# Fitting an antibody Fv to the side of a four-helix bundle

The surface this antibody covers is formed by helices of a four-helix bundle protein from Verrucomicrobiales. One helix presents a small nonpolar patch of isoleucine and phenylalanine. Another presents a long polar stripe, acidic at one end and basic toward the other.

Target sequence: MDPEPTKTFEDLEAWKSGREFRIFVFRNILPILTKAREYDLGDQLKRSSRSVTHNIAEGHGRFHFLDNYRFCSQARGSLNEVLDQIITCHDDSLISNDLYESGRDHFNKTLRILNGYMSWLKRSAQQQAPKKPLN

Starting Fv: VH: EVQLVESGGGLVQPGGSLRLSCATSGFTFSIFAMSWVRQPPGKALEWLGFIESEISGGTTEYSASVKGRFSISRDNSQSILYLQMNTLRAEDSATYYCARTRIDTKGMDYWGQGTSVTVSS VL: DIVMTQSPSSLAVSAGEKVTMSCKSSQSLLYYYDNKNSLAWYQQKPGQSPKLLIYWASNRASGVPDRFTGSGSGTDFTLTINGVQAEDLAVYYCKQYYSGYTFGGGTKLELK

In silico complex, binder last:
């Protein structure tokens, strides 16, 4: 008998896709940067890839849809930072073209899912509380 | 340099089984999704299913036409993709292709040359 | 399921002519926020496996000559070959990847 699944941010497709992207970065890119002694770039990439899922999870814990949306907007900013850092890795000939193309694929997938979720949040906020001004 | 080579096709009776293999080389197999596509003689391409990359948990998805009869698996250590076909029917007669599948574009950017399967009594 | 309809089923042209072929989907393939259409085009020459030509409706795959142009959005898509050459004899398939994967029925290009 299977246990009842927990309904948390873990059910969000945006979080799942962001998690897969973080795992891709940690398994395939960060070891290369460590071997190349690119510690600053590696630390930046760690922080930005972790920030994507952290912000999606924090937004999910917020009562108001627009608060959630704002955290997702921060997650999208971090997602763009990950892409910039992967482009930097490729421009500096630190990663192969296969890894670069796969990294862009992960970015594009996560961006599409996150944008869809954010669009849903914005519509839901407009329907839930049209009379109260937001600060 | 990227190569995909299907094998295991042949003649089989209705109700029978076959396992197709797709040997790959020239790319990092484990980080890509992989698809199976078939083409009956003189007819259009039909996507059968895919298997996700290792990072995505290697999960599978199937078209309605083969779900429950066909099974896709992969051996990332040997860079081989498999298609197990059970309960074969005459309408399963086709050339079977494997293809490397991009995560975002879902583009099948490299294809094998195909292996022929004929199901007849 | 998304149904993909290609037209015409076949056409014959002379070398050097401009060719267009149509692909229509039963629902929109456009994602609003990034304006990307989940549509690809494949070329299959006689006796060969398919080859990816176009992804995201208009992006040429690596090594594809610039005479191949993908266009369209939403439900209506076009593949154009500007200056058809002998090696372009093939069947052309569109494929949606918005929800599942569906190929069109194909358009066969013949040279007179």
């Amino acid at each position: 008998m299977d246990p009842e699944p927990t309904k948390t941010f873990e059910d969000l497709e945006a979080w799942k896709s962001g998690r897969e992207f973080r795992i891709f970065v940690f398994r395939n890119i960060l070891p290369i940067l460590t071997k190349a002694r690119e510690y600053d770039l590696g630390d930046q990439l760690k922080r930005s890839s972790r920030s994507v899922t952290h912000n999606i999870a924090e937004g999910h814990g917020r009562f108001h849809f627009l608060d959630n949306y704002r955290f997702c907007s921060q997650a999208r900013g971090s997602l763009n930072e990950v892409l910039d850092q992967i482009i930097t890795c490729h421009d500096d000939s630190l990663i192969s073209n296969d890894l670069y193309e796969s990294g862009r694929d992960h970015f594009n997938k996560t961006l599409r899912i996150l944008n869809g979720y954010m669009s849903w949040l914005k519509r839901s906020a407009q329907q839930q509380a049209p009379k109260k001004p937001l600060n | 340099e990227v190569q995909l080579v299907e094998s295991g096709g042949g003649l089989v009776q209705p109700g029978g089984s076959l396992r197709l293999s797709c040997a790959t080389s020239g790319f990092t197999f484990s980080i890509f999704a992989m698809s199976w596509v078939r083409q009956p003689p003189g007819k259009a391409l039909e996507w059968l299913g895919f298997i996700e990359s290792e990072i995505s948990g290697g999960t599978t998805e199937y078209s309605a036409s083969v779900k429950g009869r066909f099974s896709i698996s992969r051996d990332n250590s040997q860079s081989i993709l498999y298609l197990q076909m059970n309960t074969l029917r005459a309408e399963d007669s086709a050339t079977y292709y494997c293809a490397r599948t991009r995560i975002d574009t879902k583009g099948m950017d490299y294809w094998g040359q195909g292996t022929s399967v004929t199901v007849s009594s | 399921d998304i149904v993909m309809t290609q037209s015409p089923s076949s056409l014959a042209v002379s070398a050097g002519e401009k060719v267009t072929m149509s692909c229509k989907s039963s629902q929109s393939l456009l994602y609003y926020y990034d304006n990307k259409n989940s549509l690809a085009w494949y070329q299959q020459k006689p006796g060969q496996s398919p080859k990816l030509l176009i992804y995201w409706a208009s992006n040429r795959a690596s090594g594809v000559p610039d005479r191949f142009t993908g266009s369209g959005s939403g439900t209506d898509f076009t593949l154009t070959i500007n200056g058809v050459q002998a090696e372009d004899l093939a069947v052309y398939y569109c494929k949606q990847y918005y929800s599942g994967y569906t190929f069109g029925g194909g358009t066969k290009l013949e040279l007179k």

Antibody residues are labelled HC (heavy chain) or LC (light chain), and unlabelled residues belong to the target. Numbering runs sequentially along each chain and follows no antibody scheme. All structures and changes in binding described here are computed predictions, not laboratory measurements.

In the starting model, HC Ile55 rests on Glu20, Ile23 and Phe24, while HC Ser56 hydrogen-bonds to Glu20. HC Ile31 lies against Ser102. CDR-H3 gathers around Asp105, with salt bridges from HC Arg102 to Asp105 and from HC Asp104 to Arg112. LC Asp34 and LC Trp56 also lean on Arg112. Each trial begins from the running best and is compared with it.

## Trial 1: LC Tyr33

With phenylalanine in place of LC Tyr33, predicted affinity is essentially unchanged. The tyrosine, in CDR-L1, only grazes Asn115, whereas phenylalanine, the same ring without the hydroxyl, settles against Gly116 and Tyr117. The new packing brings no clear benefit, and the starting design remains the running best.

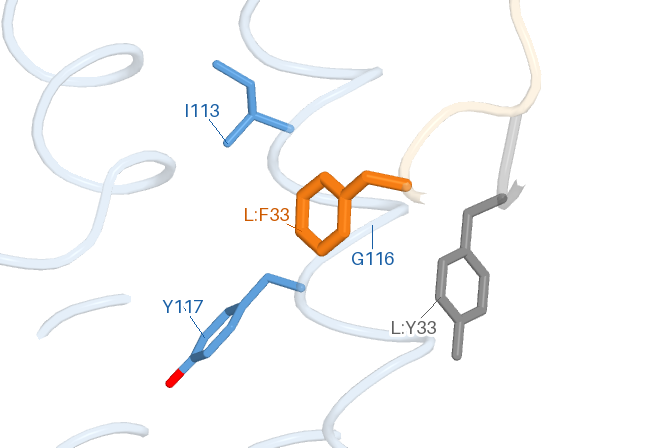
Phenylalanine (orange) in place of LC Tyr33 (gray) near target Ile113, Gly116 and Tyr117 (blue), with the old binder laid onto the new pose. Only one of the repeated predictions is pictured each time, with dashes for its possible hydrogen bonds; the text counts only contacts that most of the models share.

## Trial 2: HC Ile55

Valine in place of HC Ile55 is predicted to be advantageous. Shorter by one carbon, this CDR-H2 side chain still covers Ile23 and Phe24 but no longer presses on Glu20, which suggests a closer match to the nonpolar patch. Elsewhere, LC Asp34 gains a salt bridge to Arg112, and HC Asp104 no longer crowds the like-charged Asp105, so a shift in the whole pose may contribute. HC Val55 is carried forward.

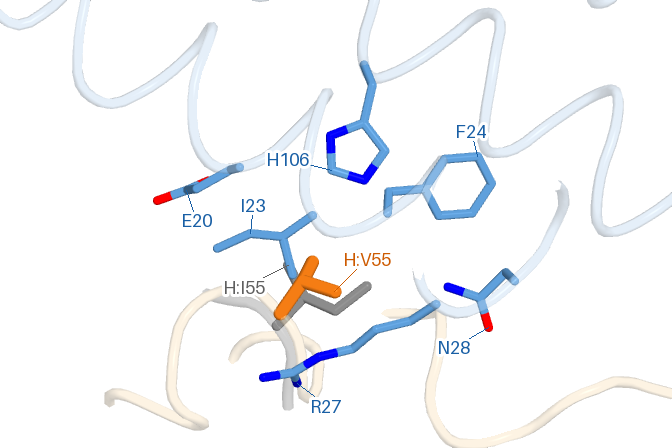
Valine in place of HC Ile55, with target Glu20, Ile23, Phe24 and Arg27.

## Trial 3: HC Ile31

When glutamate stands in place of HC Ile31, predicted affinity falls sharply. In the running best, this CDR-H1 isoleucine nestles among Phe24, Leu99 and Ser102. The variant has no reliable bound arrangement, so its contacts cannot be read. The site probably suits the shape and nonpolar character of isoleucine, whereas a carboxylate would shed water without finding a countercharge. Isoleucine stays.

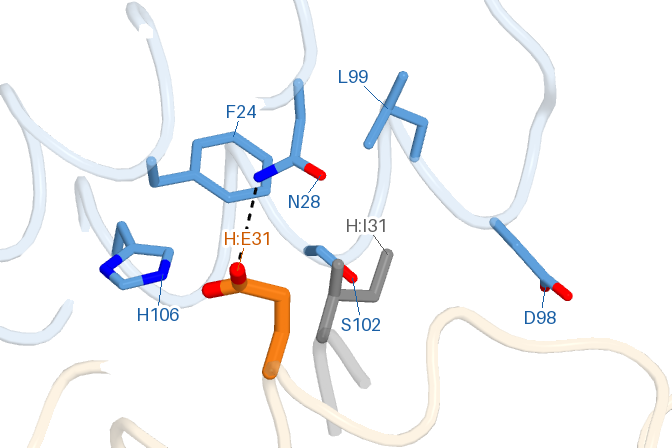
Glutamate in place of HC Ile31, with target Phe24, Asp98, Leu99 and Ser102.

## Trial 4: HC Phe27 and Ile31, LC Tyr33 and Asp34

This trial puts leucine in place of HC Phe27, valine in place of HC Ile31, arginine in place of LC Tyr33 and glycine in place of LC Asp34. The predicted effect is strongly negative.

Beforehand, HC Phe27 brushes Asp98, HC Ile31 occupies its largely nonpolar site, LC Tyr33 lies on Gly116 and Ser119 with a hydrogen bond to the Gly116 backbone, and LC Asp34 pairs with Arg112. Afterward, the antibody cannot be placed with confidence. Both ends of the interface change at once, so no single mutation can be blamed, and none is kept.

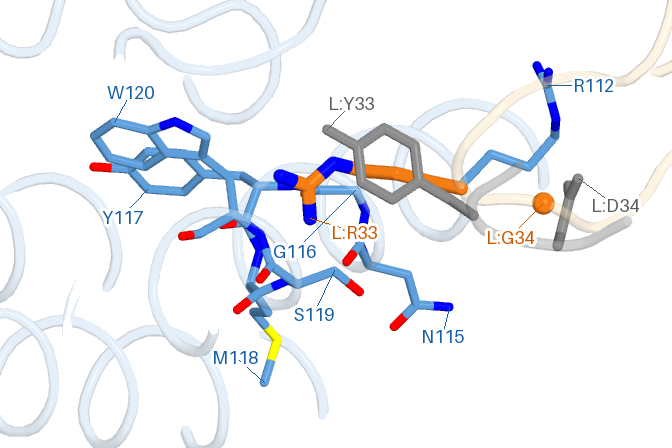
Arginine in place of LC Tyr33 and glycine in place of LC Asp34, laid onto the earlier pose near target Arg112, Gly116 and Ser119.

## Trial 5: HC Ile31 and Phe32

Lysine in place of HC Ile31, together with isoleucine in place of HC Phe32, is predicted to be severely damaging. The original pair covers Phe24, Leu99, Ser102 and, through the aromatic ring, Asp98. The variant yields no dependable complex. Read alongside trial 3, this suggests that HC position 31 accepts neither sign of charge, although losing the neighboring ring may also matter. The running best stands.

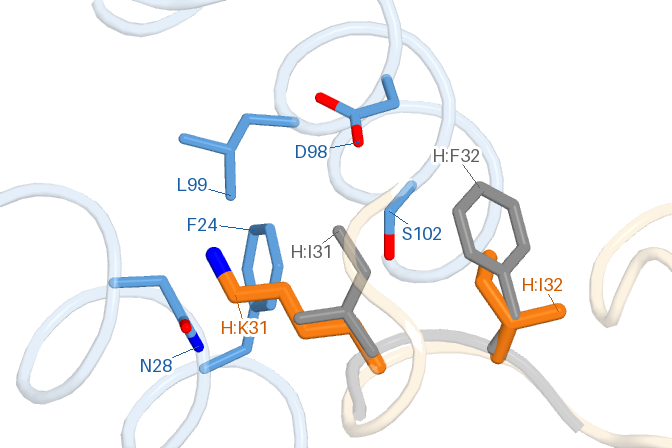
Lysine in place of HC Ile31 and isoleucine in place of HC Phe32, laid onto the earlier pose near target Phe24, Asp98 and Leu99.

## Trial 6: HC Ser53 and LC Tyr33

With aspartate in place of HC Ser53 and phenylalanine in place of LC Tyr33, predicted affinity rises. The serine has no lasting contact, while the aspartate just reaches His106. LC Phe33 gives up the hydrogen bond to Gly116, keeps the packing against Gly116 and Ser119, and extends it to Arg123. Backbone hydrogen bonds also appear from HC Ile31 to Ser102 and from HC Ile103 to Asp105.

The phenylalanine alone is neutral in trial 1, which hints that the aspartate matters, but the background has since changed and the credit remains uncertain. Both mutations enter the running best.

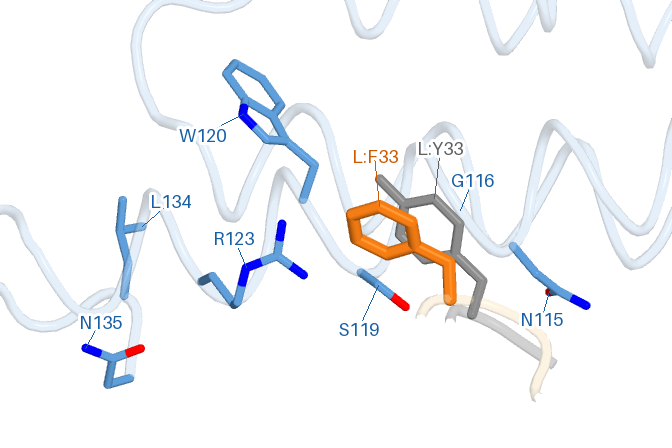
Phenylalanine in place of LC Tyr33, with target Gly116, Ser119 and Arg123.

## Trial 7: HC Arg102

Glycine in place of HC Arg102 makes predicted affinity fall steeply. The arginine forms salt bridges with Glu101 and Asp105, lies against Asp105 and hydrogen-bonds to the Glu101 backbone. Without it, no convincing pose emerges. Glycine removes a positive charge facing the acidic stripe and may also loosen CDR-H3, either of which could explain the loss. The arginine is retained.

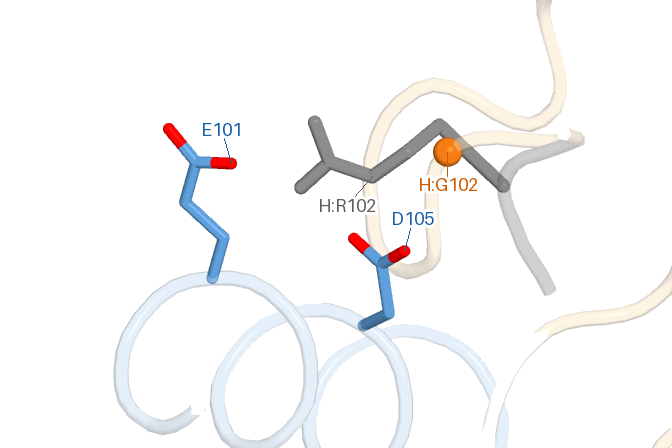
Glycine in place of HC Arg102, laid onto the earlier pose beside target Glu101 and Asp105.

## Trial 8: HC Ile103 and Asp104

Methionine in place of HC Ile103 and glutamate in place of HC Asp104 have a large negative predicted effect. The isoleucine rests on His106 and makes a backbone hydrogen bond to Asp105. The aspartate lies along Asp105, Asn108 and Lys109 and pairs with Arg112.

The variant's placement is too uncertain to show new contacts. Both mutations preserve charge but add length and flexibility, which may disturb the fit of the loop. Their effects cannot be separated, and both are dropped.

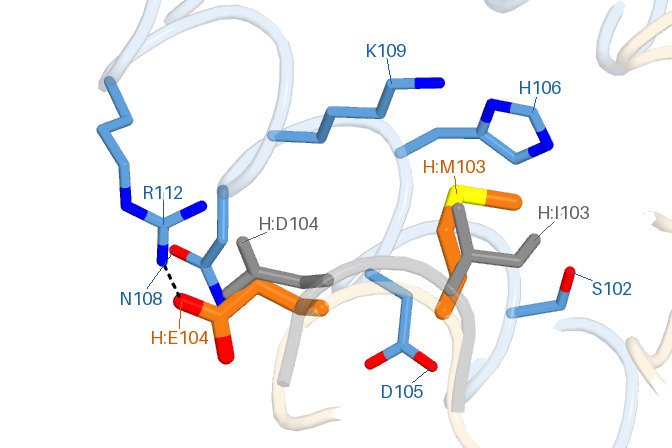
Methionine in place of HC Ile103 and glutamate in place of HC Asp104, with target Asp105, His106, Lys109 and Arg112.

## Trial 9: HC Asp104

For tyrosine in place of HC Asp104, the predicted effect is positive. The salt bridge from this position to Arg112 disappears, but the tyrosine spreads across Asp105, Asn108, Lys109 and Arg112. LC Tyr31 also comes to rest on Arg112. At Asp105, HC Arg102 loses its packing, and HC Ile103 exchanges its backbone hydrogen bond for packing.

Lysine and arginine have hydrocarbon stems that can support a ring. That broad contact, with the removal of a negative charge near Asp105, plausibly outweighs the lost ion pair. HC Tyr104 is carried forward.

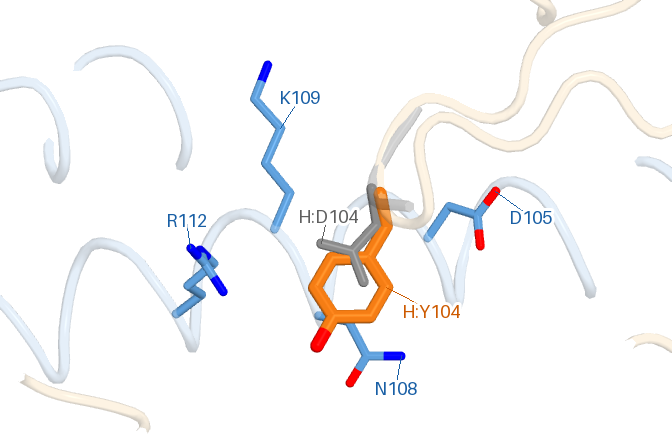
Tyrosine in place of HC Asp104, with target Asp105, Asn108, Lys109 and Arg112.

## Trial 10: HC Thr28 and Asp53, LC Tyr31 and Asp34

The mutations are histidine in place of HC Thr28, serine in place of HC Asp53, and glutamate in place of both LC Tyr31 and LC Asp34. Predicted affinity falls.

HC His28 preserves the backbone hydrogen bond to Asp98, while HC Ser53 loses the light contact with His106. The salt bridge to Arg112 moves from LC position 34, which now only packs there, to LC position 31, where it replaces the tyrosine's packing. Giving up a ring to relocate an ion pair may be a poor exchange, but the trial isolates no cause. The running best is unchanged.

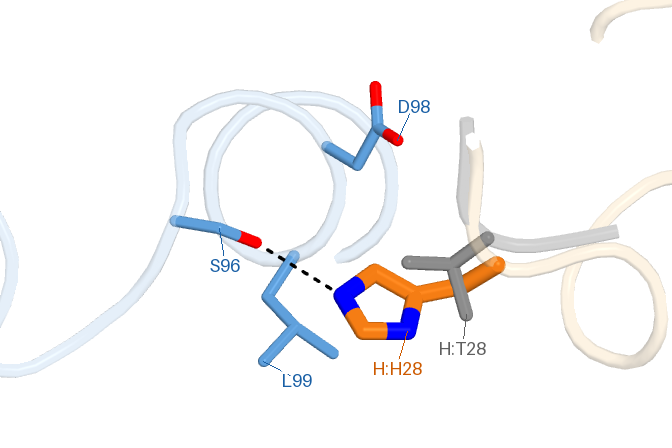
Histidine in place of HC Thr28, with target Ser96, Asp98 and Leu99.

## Trial 11: LC Tyr97

Phenylalanine in place of LC Tyr97 is predicted to be tolerated, without clear gain or loss. Neither ring at this CDR-L3 position stays in contact with the target. HC Ile31 loses contact with Asp98 and HC Val55 with Glu20, apparently at little cost. The running best keeps its tyrosine.

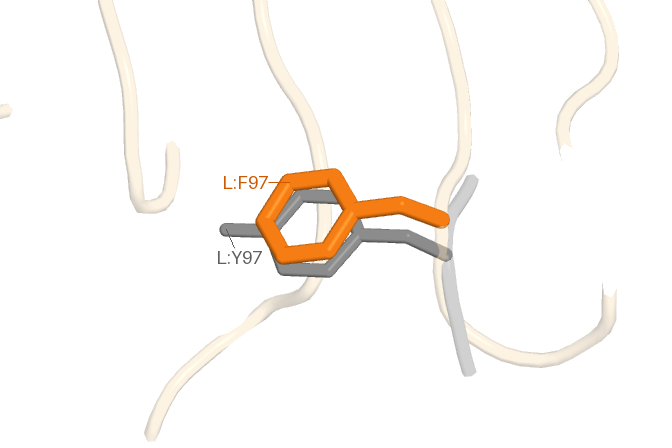
Phenylalanine in place of LC Tyr97, with no target residue near enough to be drawn.

## Trial 12: HC Ala33, Arg102 and Thr105, LC Ser38

This variant has serine in place of HC Ala33, lysine in place of HC Arg102, serine in place of HC Thr105 and alanine in place of LC Ser38. The combination is predicted to be advantageous.

Where the arginine bridges Glu101 and Asp105, the lysine concentrates on Glu101. HC Ser105 takes up Asp105 through side-chain and backbone hydrogen bonds, whereas the threonine has no stable contact. HC position 33 makes no lasting contact in either form, and LC position 38 loses a faint one with Arg112.

Farther away, HC Glu52 gains a salt bridge to Lys109, HC Asp53 hydrogen-bonds to His106, and HC Ile103 trades its packing on Asp105 for a backbone hydrogen bond. HC Thr28 lets go of Asp98, and HC Ile31 of Phe24. A better-distributed polar network may explain the gain, which belongs to the set as a whole. All four mutations are kept.

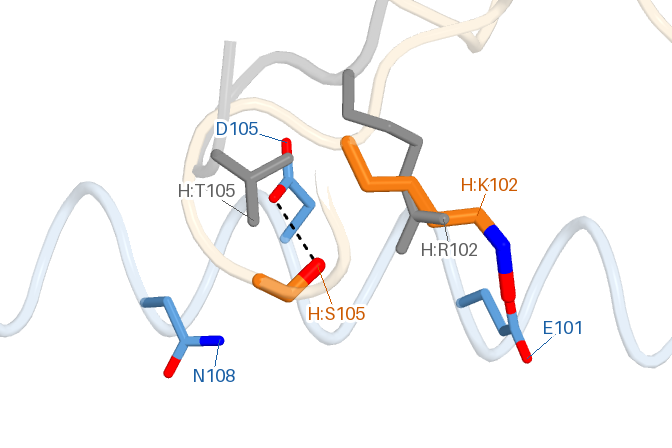
Lysine in place of HC Arg102 and serine in place of HC Thr105, with target Glu101, Asp105 and Asn108.

## Trial 13: HC Ile31, Phe32 and Tyr104, LC Phe33

Here phenylalanine stands in place of HC Ile31, tyrosine in place of HC Phe32, asparagine in place of HC Tyr104 and tryptophan in place of LC Phe33. Predicted affinity falls by a wide margin.

In the running best, the CDR-H1 pair covers Asp98, Leu99 and Ser102, HC Tyr104 lies along Asp105, Asn108 and Lys109, and LC Phe33 rests on Asn115. The variant finds no trustworthy pose. Crowding by the enlarged side chains and loss of the CDR-H3 ring are both possible causes. The set is discarded.

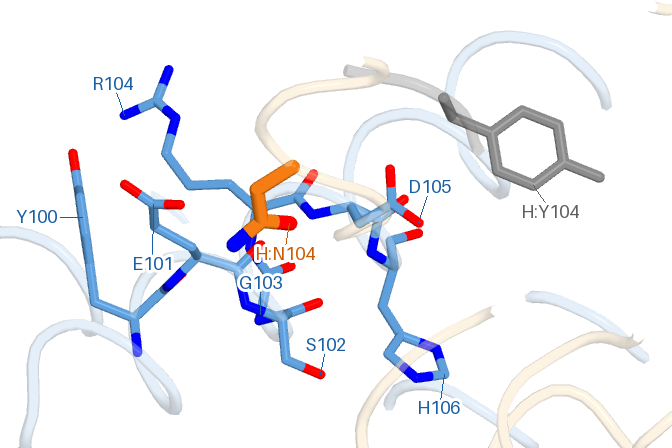
Asparagine in place of HC Tyr104, laid onto the earlier pose with target Glu101, Ser102, Asp105 and His106.

## Trial 14: HC Phe32 and Arg100

Leucine in place of HC Phe32 with alanine in place of HC Arg100 is predicted to be highly damaging. Both original residues engage Asp98, the ring by packing and the arginine by a salt bridge, and the mutated complex is poorly defined. Asp98 may therefore be an anchor, although the share of each partner is unknown. Neither mutation is adopted.

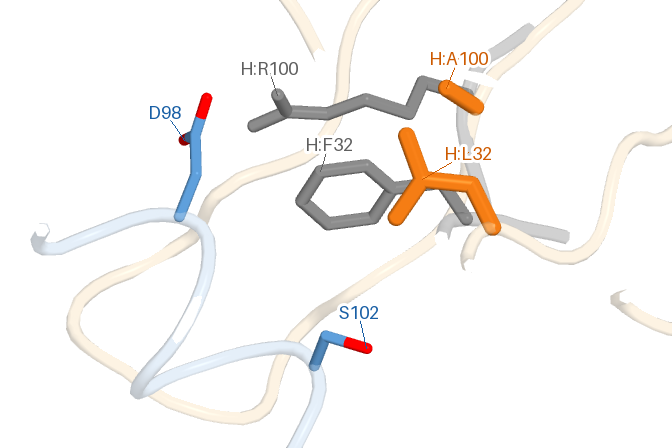
Leucine in place of HC Phe32 and alanine in place of HC Arg100, laid onto the earlier pose near target Asp98 and Ser102.

## Trial 15: LC Asp34

With tyrosine in place of LC Asp34, the predicted effect is strongly negative. By now the aspartate only skims Leu111 and Asn115, yet the variant cannot be positioned reliably. Such light contacts do not explain so large a loss, and a change in the shape of CDR-L1 is only a conjecture. The aspartate stays.

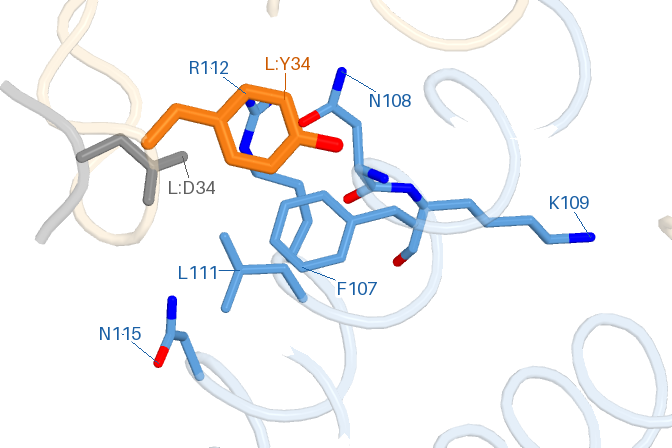
Tyrosine in place of LC Asp34, laid onto the earlier pose near target Leu111, Arg112 and Asn115.

## The final design

The overall best is the design from trial 12, with a confidently modelled interface and a predicted affinity far above that of the start. It carries HC Ser33, Asp53, Val55, Lys102, Tyr104 and Ser105, together with LC Phe33 and Ala38.

Final Fv: VH: EVQLVESGGGLVQPGGSLRLSCATSGFTFSIFSMSWVRQPPGKALEWLGFIEDEVSGGTTEYSASVKGRFSISRDNSQSILYLQMNTLRAEDSATYYCARTKIYSKGMDYWGQGTSVTVSS VL: DIVMTQSPSSLAVSAGEKVTMSCKSSQSLLYYFDNKNALAWYQQKPGQSPKLLIYWASNRASGVPDRFTGSGSGTDFTLTINGVQAEDLAVYYCKQYYSGYTFGGGTKLELK

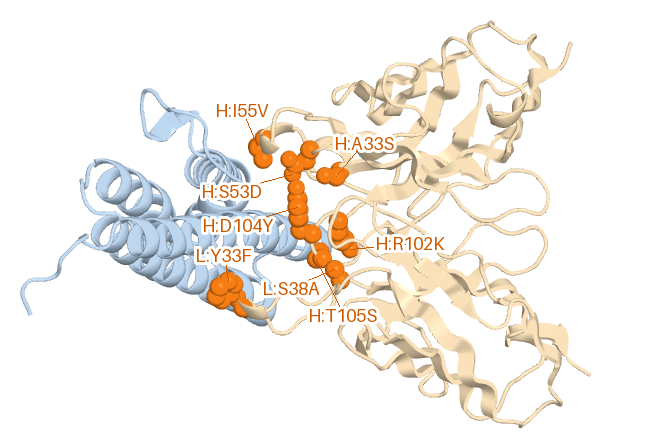
The final complex, with the target pale blue, the binder pale orange and side chains that differ from the start as orange spheres.

## What this target wants from a binder

On the nonpolar surface, the predictions favor branched aliphatic side chains: HC Val55 against Ile23 and Phe24, and HC Ile31 against Leu99 and the adjacent Ser102.

At the acidic end of the stripe, they favor positive charges and hydrogen-bond donors. HC Arg100 pairs with Asp98 beside the ring of HC Phe32, HC Lys102 and HC Lys106 pair with Glu101, and HC Ser105 and the CDR-H3 backbone hold Asp105.

Toward the basic end, they favor a mix of rings and acids. HC Tyr104 lies along the helix, LC Tyr31 meets Arg112 and LC Phe33 meets Asn115, while HC Glu52 and HC Asp53 engage Lys109 and His106, respectively. Of the mutations kept, only HC Val55 and HC Tyr104 show a predicted gain on their own.

The predictions argue most directly against glutamate at HC position 31, glycine at HC position 102 and tyrosine at LC position 34. Evidence from combined mutations also discourages other replacements of HC Ile31, changes to HC Phe32 or HC Arg100, and longer, more flexible side chains at HC positions 103 and 104.